Biochemist: The target is a response regulator transcription factor from Frankiaceae, possibly just one domain of it. The site mixes greasy leucines and methionines with charged side chains and exposed backbone. How does a nanobody cover the grease while satisfying the polar groups?

Target: MLRGLLAEETKTVGRLTLTPRELEVLAQVSLGLSNVETARRLTVSPETVKAYLRSIMRKLGVRNRTAAVHAARQMGMLP

Starting nanobody: QVQLVESGGGLVQSGDSLRLSCTASGRSIRAFVLGWYRQAPGKRRELVADITVGGRTNYADSVKGRFTISRDNTKDTVYLQMNSLKPEDTAVYYCNAVFILTGREYWGKGTQVTVSS

Predicted complex (target, then binder):
């Protein structure tokens, strides 16, 4: 029923959608914060920020941090 | 509220090409992952191709090299160019859009593609 459908399609959707945490990381990076500064703000390790950034770039289909910020602006995510 | 409308399906012969289009209304597609799925009778719905916000594409092995997904954000449209069609490609093809910020998913009603030998 609904739960079963969501599980199957959510697996695909989760692969390609940004989580709330990834959105927070992208927002900080878009403001010019380093991985260390972002980690401090979000109370995680810099290694965790790197992992989030890698996941963000894969999901957006971009190759670097600058392209990720550009995509965010094109989507209207940033103030 | 996003509405997806597919077009371009039909009956063709093996070796022919078809181009499917899917136009979104209600919202810009810029923040959506877009995809094409298909379902043949008696089979599970399967991913054919998807395209990310940044334009990276992914294809099922069975269609790689024959099908091309593309997007035109200015027309709010996603395309599937299907070349060298085979009877095994016969299915209802569905347009899919996933809002990258929330995971909200939208589906079209589907368009029939039938490939005769």
């Amino acid at each position: 029923m609904l739960r079963g459908l969501l599980a199957e399609e959510t697996k695909t959707v989760g692969r390609l959608t940004l989580t709330p945490r990834e959105l927070e990381v992208l927002a900080q990076v878009s403001l010019g914060l380093s991985n260390v500064e972002t980690a401090r703000r979000l109370t995680v390790s810099p290694e965790t920020v790197k992992a989030y950034l890698r996941s963000i770039m894969r999901k957006l289909g971009v190759r670097n941090r600058t392209a990720a910020v550009h995509a965010a602006r094109q989507m209207g995510m940033l103030p | 509220q996003v509405q997806l409308v597919e077009s371009g399906g039909g009956l063709v012969q093996s070796g022919d090409s078809l181009r499917l289009s899917c136009t979104a209304s209600g919202r810009s597609i810029r923040a959506f992952v877009l995809g094409w799925y298909r379902q043949a009778p008696g089979k599970r719905r399967e991913l054919v191709a998807d395209i990310t916000v940044g334009g990276r594409t992914n294809y099922a092995d069975s269609v790689k090299g024959r099908f091309t997904i593309s997007r035109d954000n200015t027309k709010d449209t996603v395309y599937l160019q299907m070349n060298s069609l085979k009877p095994e490609d016969t299915a209802v093809y569905y347009c899919n859009a996933v809002f990258i910020l929330t995971g909200r998913e939208y589906w079209g009603k589907g368009t029939q593609v039938t490939v005769s030998s």

Structural biologist: Every structure and binding effect here is computed rather than measured. Numbering runs sequentially along each chain, not by an antibody scheme. Each design modifies the parent sequence, meaning the best so far.

Biochemist: How does the design with A31G, R56S and N58K bind compared with the parent sequence?

Structural biologist: About equally, by prediction. In CDR1, Gly31 gives up most of alanine's contact with the target's Met75. In CDR2, Ser56 hydrogen-bonds to the target's Gly61 backbone, but Lys58 puts a positive charge near its Arg15. Gains and losses may cancel, and the parent stays.

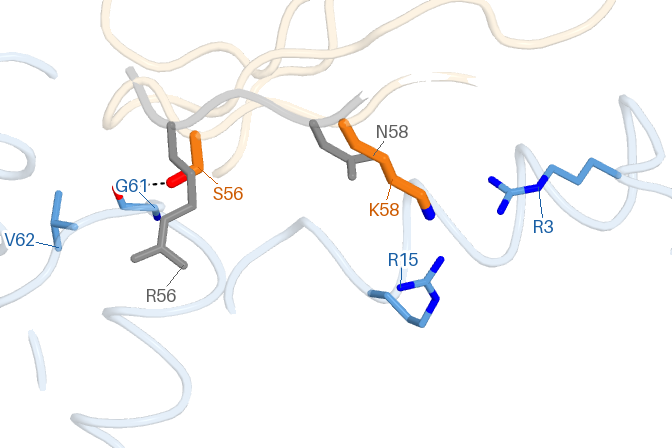
R56S and N58K near target Arg15 and Gly61, with old side chains gray, new ones orange and target residues blue. These views use one predicted model apiece and draw its polar contacts as dashes; only those that persist from model to model count as bonds in the text.

Biochemist: Are G55R, I100L and G103S together harmful or helpful?

Structural biologist: Harmful, in the model, which cannot place the binder reliably. In the parent's CDR3, Ile100 lies against the target's Thr17 and Leu18 and bonds backbone to backbone with Leu18. Both glycines only graze the target, but I can't single out a cause.

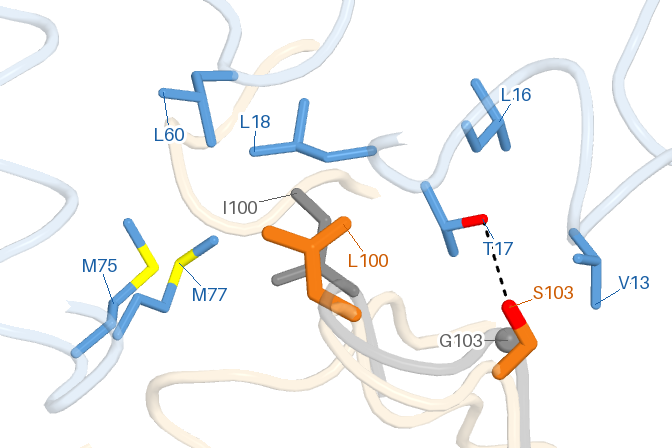
I100L and G103S beside target Thr17, Leu18 and Leu60.

Biochemist: Do R30E, G54I and L101I reduce affinity?

Structural biologist: Yes, predicted affinity falls, and no dependable complex emerges. The binder's Gly54 normally forms a backbone hydrogen bond with target Leu60, and its Leu101 rests on target Met77. Branched isoleucines could disturb either, while Glu30 reverses a peripheral charge.

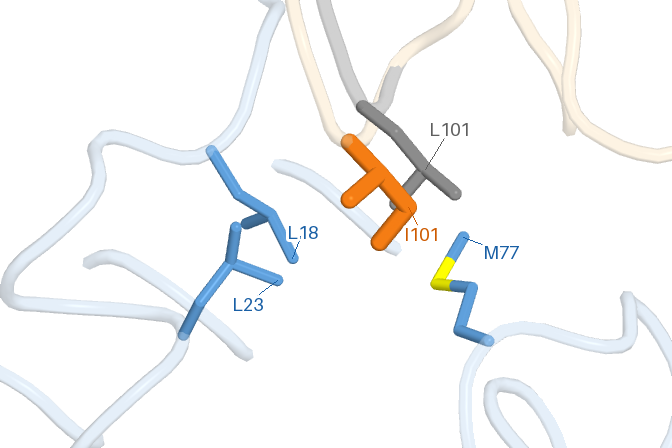
L101I near target Leu18, Leu23 and Met77.

Biochemist: How does binding shift, if at all, with D50Y?

Structural biologist: Upward, by prediction. Asp50 in CDR2 forms a salt bridge with the target's Arg15, whereas Tyr50 lies against its Val13 and Leu16. Burying that nonpolar patch under a ring is probably worth more than the ion pair. This becomes the parent sequence.

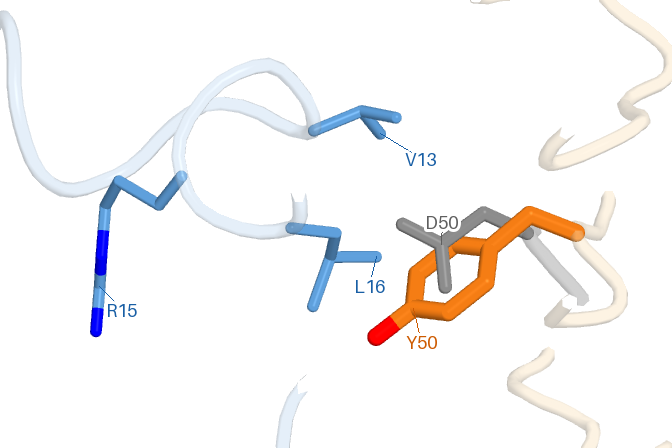
D50Y beside target Val13, Arg15 and Leu16.

Biochemist: Does I100L alone hurt binding?

Structural biologist: Yes, predicted binding suffers badly, and the binder's placement becomes uncertain. Leucine is as greasy as isoleucine but branches farther from the backbone, so the fit against target Thr17 and Leu18 seems to depend on shape.

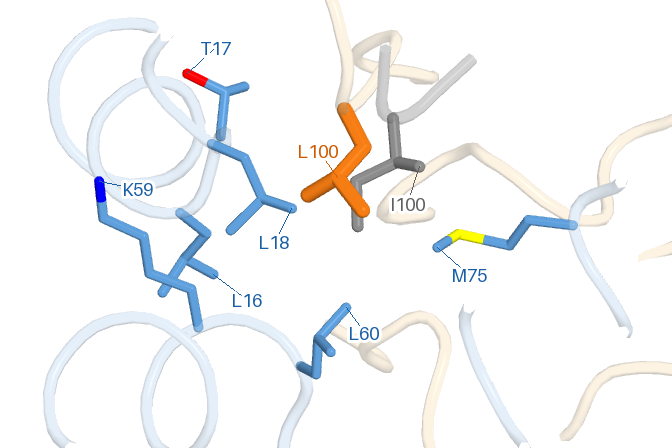
I100L among target Leu16, Thr17, Leu18 and Leu60.

Biochemist: How does the design with T52I, I100P and G103Q compare with the parent?

Structural biologist: It is expected to bind far more weakly, with no trustworthy structure. Isoleucine lacks the hydroxyl with which the binder's Thr52 can bond to target Leu60's backbone. Proline has no amide hydrogen, which could break the pairing with target Leu18. Gln103 adds bulk too, so the blame is unresolved.

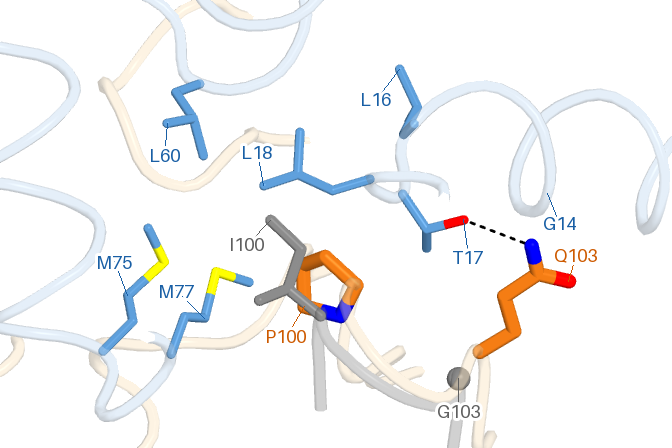
I100P and G103Q near target Thr17, Leu18 and Leu60.

Biochemist: Is combining R30Y, A31G and F99Y helpful or harmful?

Structural biologist: Very helpful, the model says. Arg30's hydrogen bond to the target's Gln74 backbone gives way to a tyrosine ring lying on Gln74 and Met75. Gly31 and Tyr99 only brush the target, while the binder's Leu101 takes up a contact with Met75 and its Val53 loses one. Better coverage of that methionine may explain the gain, though no substitution is isolated. All three carry forward.

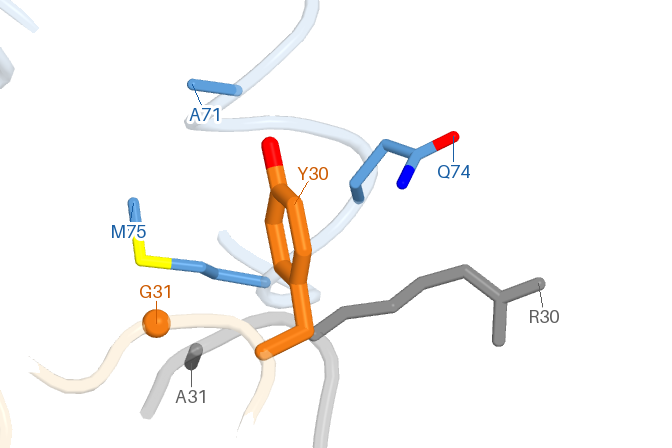
R30Y and A31G beside target Ala71, Gln74 and Met75.

Biochemist: Does L101N reduce affinity?

Structural biologist: Yes, sharply, by prediction. Leu101 in CDR3 sits against the target's Leu23 and Met75. Asparagine keeps Leu23 and trades Met75 for Met77, but its amide probably pays for shedding water among nonpolar neighbours.

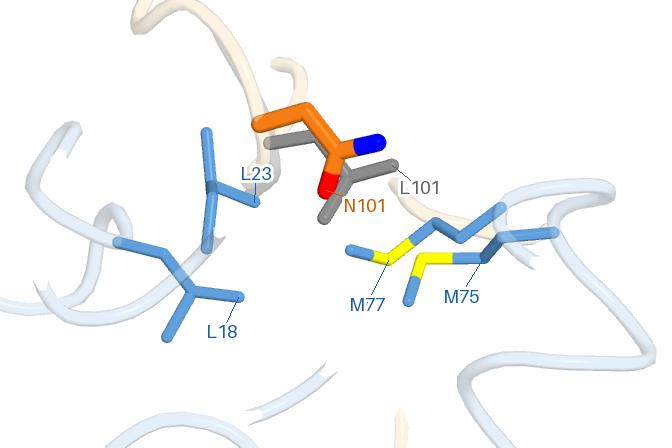
L101N among target Leu23, Met75 and Met77.

Biochemist: Which way does binding move with G55S, V98I and G103Y?

Structural biologist: Steeply downward in the model, which finds no settled arrangement. The binder's Val98 already touches target Val13, and its Gly103 skims target Thr17, so larger residues might crowd both. Its Gly55 has no consistent contact to lose.

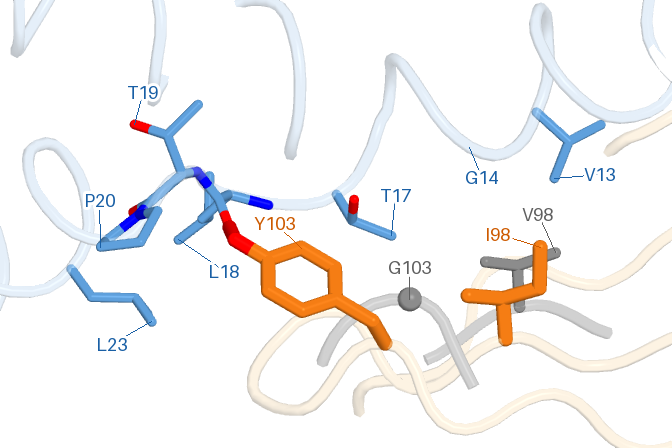
G103Y and V98I near target Val13, Gly14 and Thr17.

Biochemist: Do Y30R, R56S and Y99H hurt binding?

Structural biologist: Yes, the predicted loss is large. Arg30 merely grazes target Gln74 and Met75, where tyrosine lies snugly, and His99 loses a faint touch on Met75. Ser56 bonds to target Gly61 again, but the binder's Ile100 and Leu101 lose side-chain contact with target Leu18 and Leu23, respectively. That fits a role for Tyr30 without proving it.

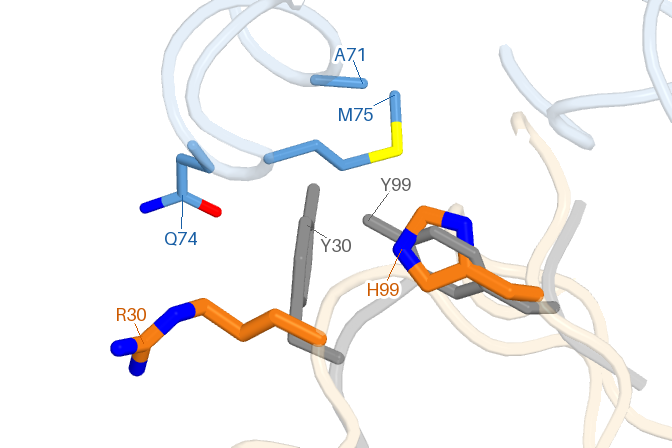
Y30R and Y99H near target Ala71, Gln74 and Met75.

Biochemist: How does the G103M design bind relative to the parent?

Structural biologist: Far more weakly, by prediction, and its position is unresolved. Gly103 hardly meets the target's Thr17, so lost contact explains little. CDR3 may need glycine's flexibility or small size here.

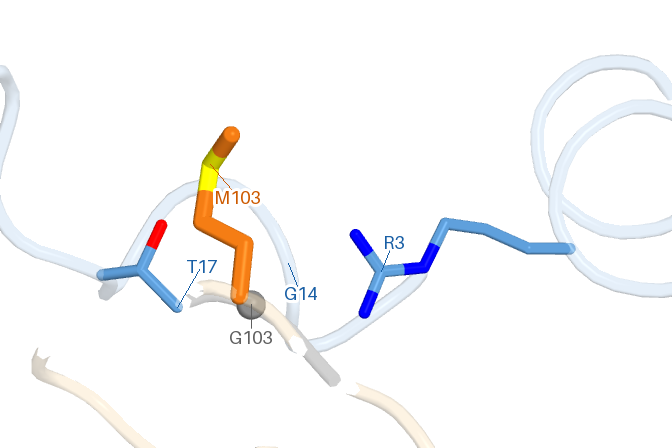
G103M near target Arg3, Gly14 and Thr17.

Biochemist: Is V98N harmful or helpful?

Structural biologist: Helpful, as modelled. Asn98 in CDR3 keeps valine's contact with target Val13 and adds a hydrogen bond to target Thr17, although the binder's Ile100 loses its contact with that threonine. The amide presumably pays off because it finds a polar partner. This is the new parent sequence.

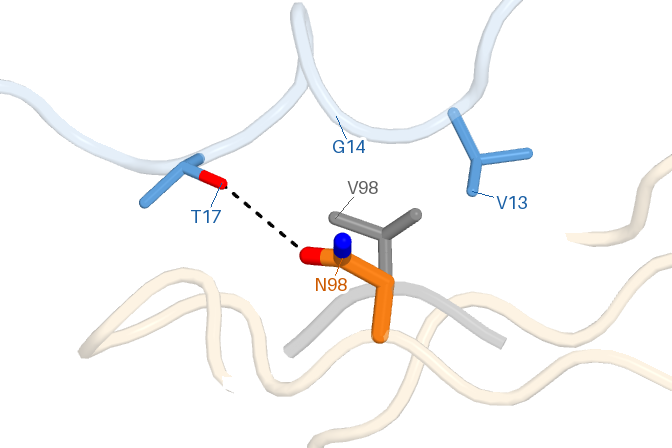
V98N beside target Val13, Gly14 and Thr17.

Biochemist: Does G54S lower affinity?

Structural biologist: Yes, computed affinity drops steeply. Ser54 touches the target's Gly61, but both glycine's backbone bond and Thr52's bond to target Leu60 disappear. A new bond from the binder's Tyr99 to target Met75's backbone doesn't compensate. Even a small side chain seems to disrupt this close approach of CDR2.

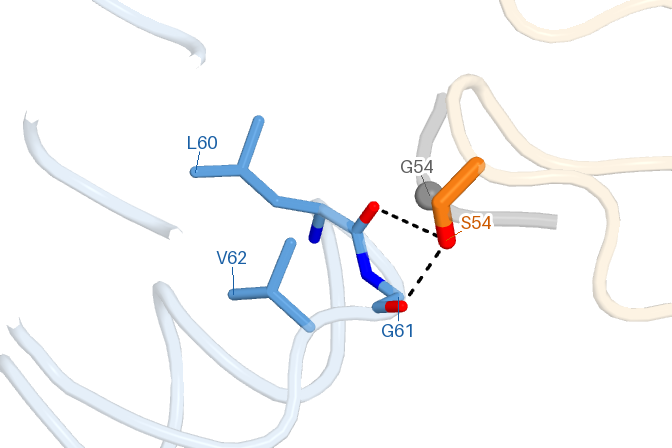
G54S beside target Leu60, Gly61 and Val62.

Biochemist: How does binding shift with Y30L, G54S and N96R?

Structural biologist: Far downward, by prediction, with no credible complex. Leu30 removes the ring covering target Ala71, Gln74 and Met75, and Arg96 brings bulk and charge near target Val13. G54S is damaging alone, so I can't judge the other two.

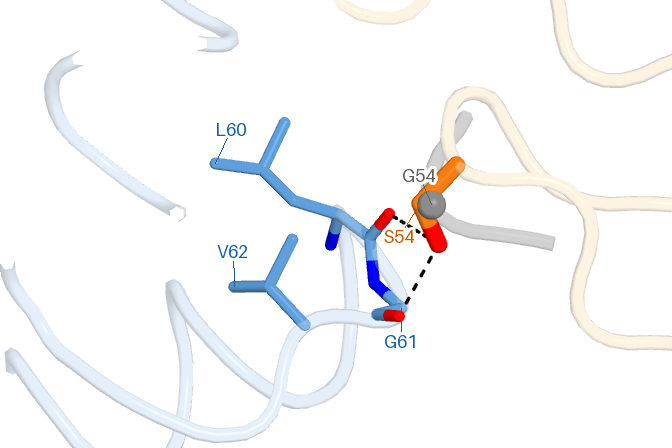
G54S, from the combined design, near target Leu60, Gly61 and Val62.

Biochemist: Do V53Y, Y99L and I100F hurt binding?

Structural biologist: Yes, severely in the model, which leaves the binder without a reliable placement. The parent's Val53 touches target Leu60, and its Ile100 nestles among target Leu18, Lys59, Leu60 and Met75. Aromatic rings may overfill those spaces. Tyr99 has little contact to lose.

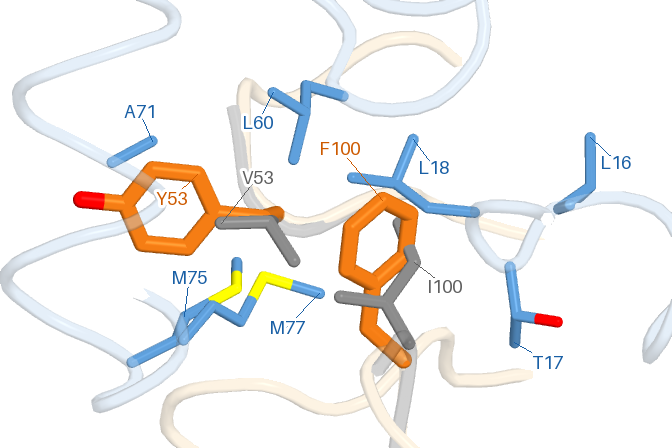
I100F and V53Y near target Leu18, Leu60 and Met75.

Biochemist: How does the design with V33W, V53L and G55I compare?

Structural biologist: It is predicted to bind much more weakly, and its geometry is uncertain. Val33 in CDR1 already meets target Val13 and Leu16, possibly leaving no room for tryptophan. Leu53 and Ile55 also enlarge CDR2 near target Leu60 and Gly61, so crowding could arise in either loop.

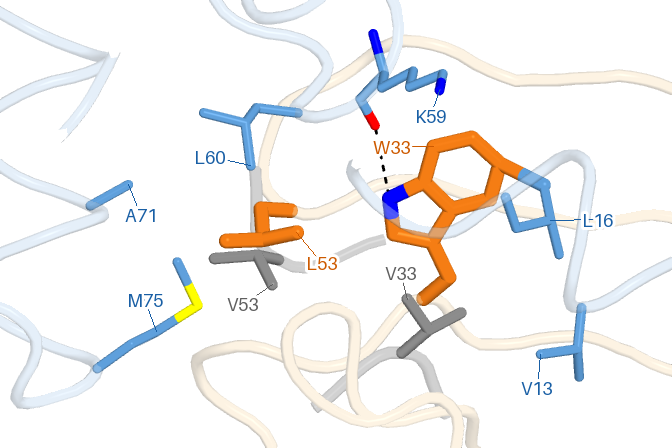
V33W and V53L near target Val13, Leu16 and Leu60.

Biochemist: On the present parent, is I100L helpful or harmful?

Structural biologist: Harmful, by prediction, though less so than before. Leu100 keeps the backbone bond to target Leu18 and still touches Leu18 and Leu60, but gains Leu16 at the expense of Lys59 and Met75. The binder's Tyr99 picks up a bond to Met75's backbone, yet isoleucine again seems the better fit.

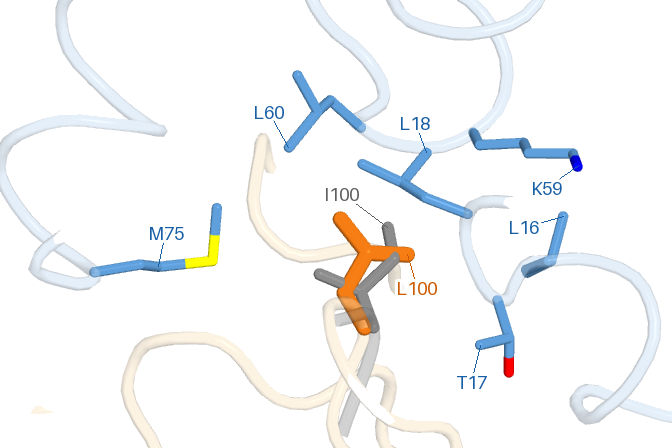
I100L among target Leu16, Leu18, Lys59, Leu60 and Met75.

Biochemist: Does Y59E reduce affinity?

Structural biologist: No, predicted affinity holds about steady. The binder's Tyr59 only brushes target Lys11, and glutamate makes no lasting contact despite its complementary charge. The parent stays.

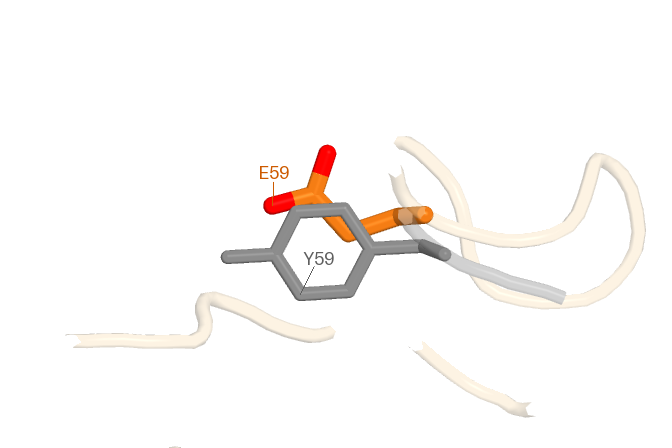
Y59E, with no target residue close enough to be drawn.

Biochemist: Which design is best overall?

Structural biologist: The one carrying R30Y, A31G, D50Y, V98N and F99Y. It is predicted to bind far better than the start, with a confidently modelled interface.

Final nanobody: QVQLVESGGGLVQSGDSLRLSCTASGRSIYGFVLGWYRQAPGKRRELVAYITVGGRTNYADSVKGRFTISRDNTKDTVYLQMNSLKPEDTAVYYCNANYILTGREYWGKGTQVTVSS

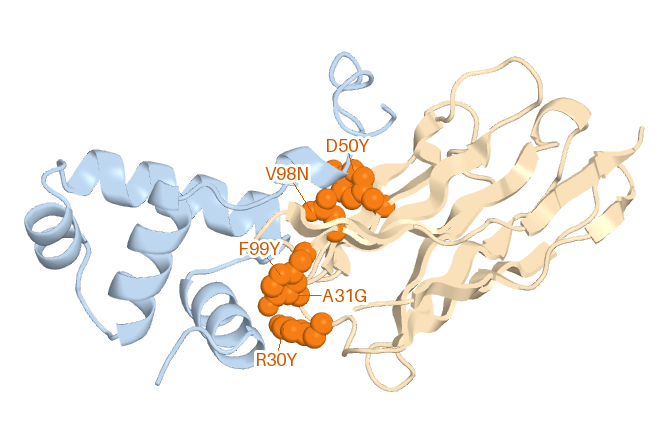
The final complex, with the target pale blue, the binder pale orange and side chains that differ from the start as orange spheres.

Biochemist: So what does this target want from a binder?

Structural biologist: The predictions favor nonpolar cover of the right shape. That means Tyr50 alongside Val33 on the target's Val13 and Leu16, Ile100 between its Leu18 and Leu60, and Leu101 on its Leu23 and Met75. Tyr30 over the target's Gln74 and Met75 probably helps too. Polar groups are favored where they have partners: Asn98 with target Thr17, Ile100's backbone with target Leu18, and Thr52 and Gly54 with target Leu60's backbone.

The predictions also favor keeping glycine at binder positions 54 and 103. They argue against leucine at 100, a polar amide at 101 and, less certainly, added bulk at 33 and 53.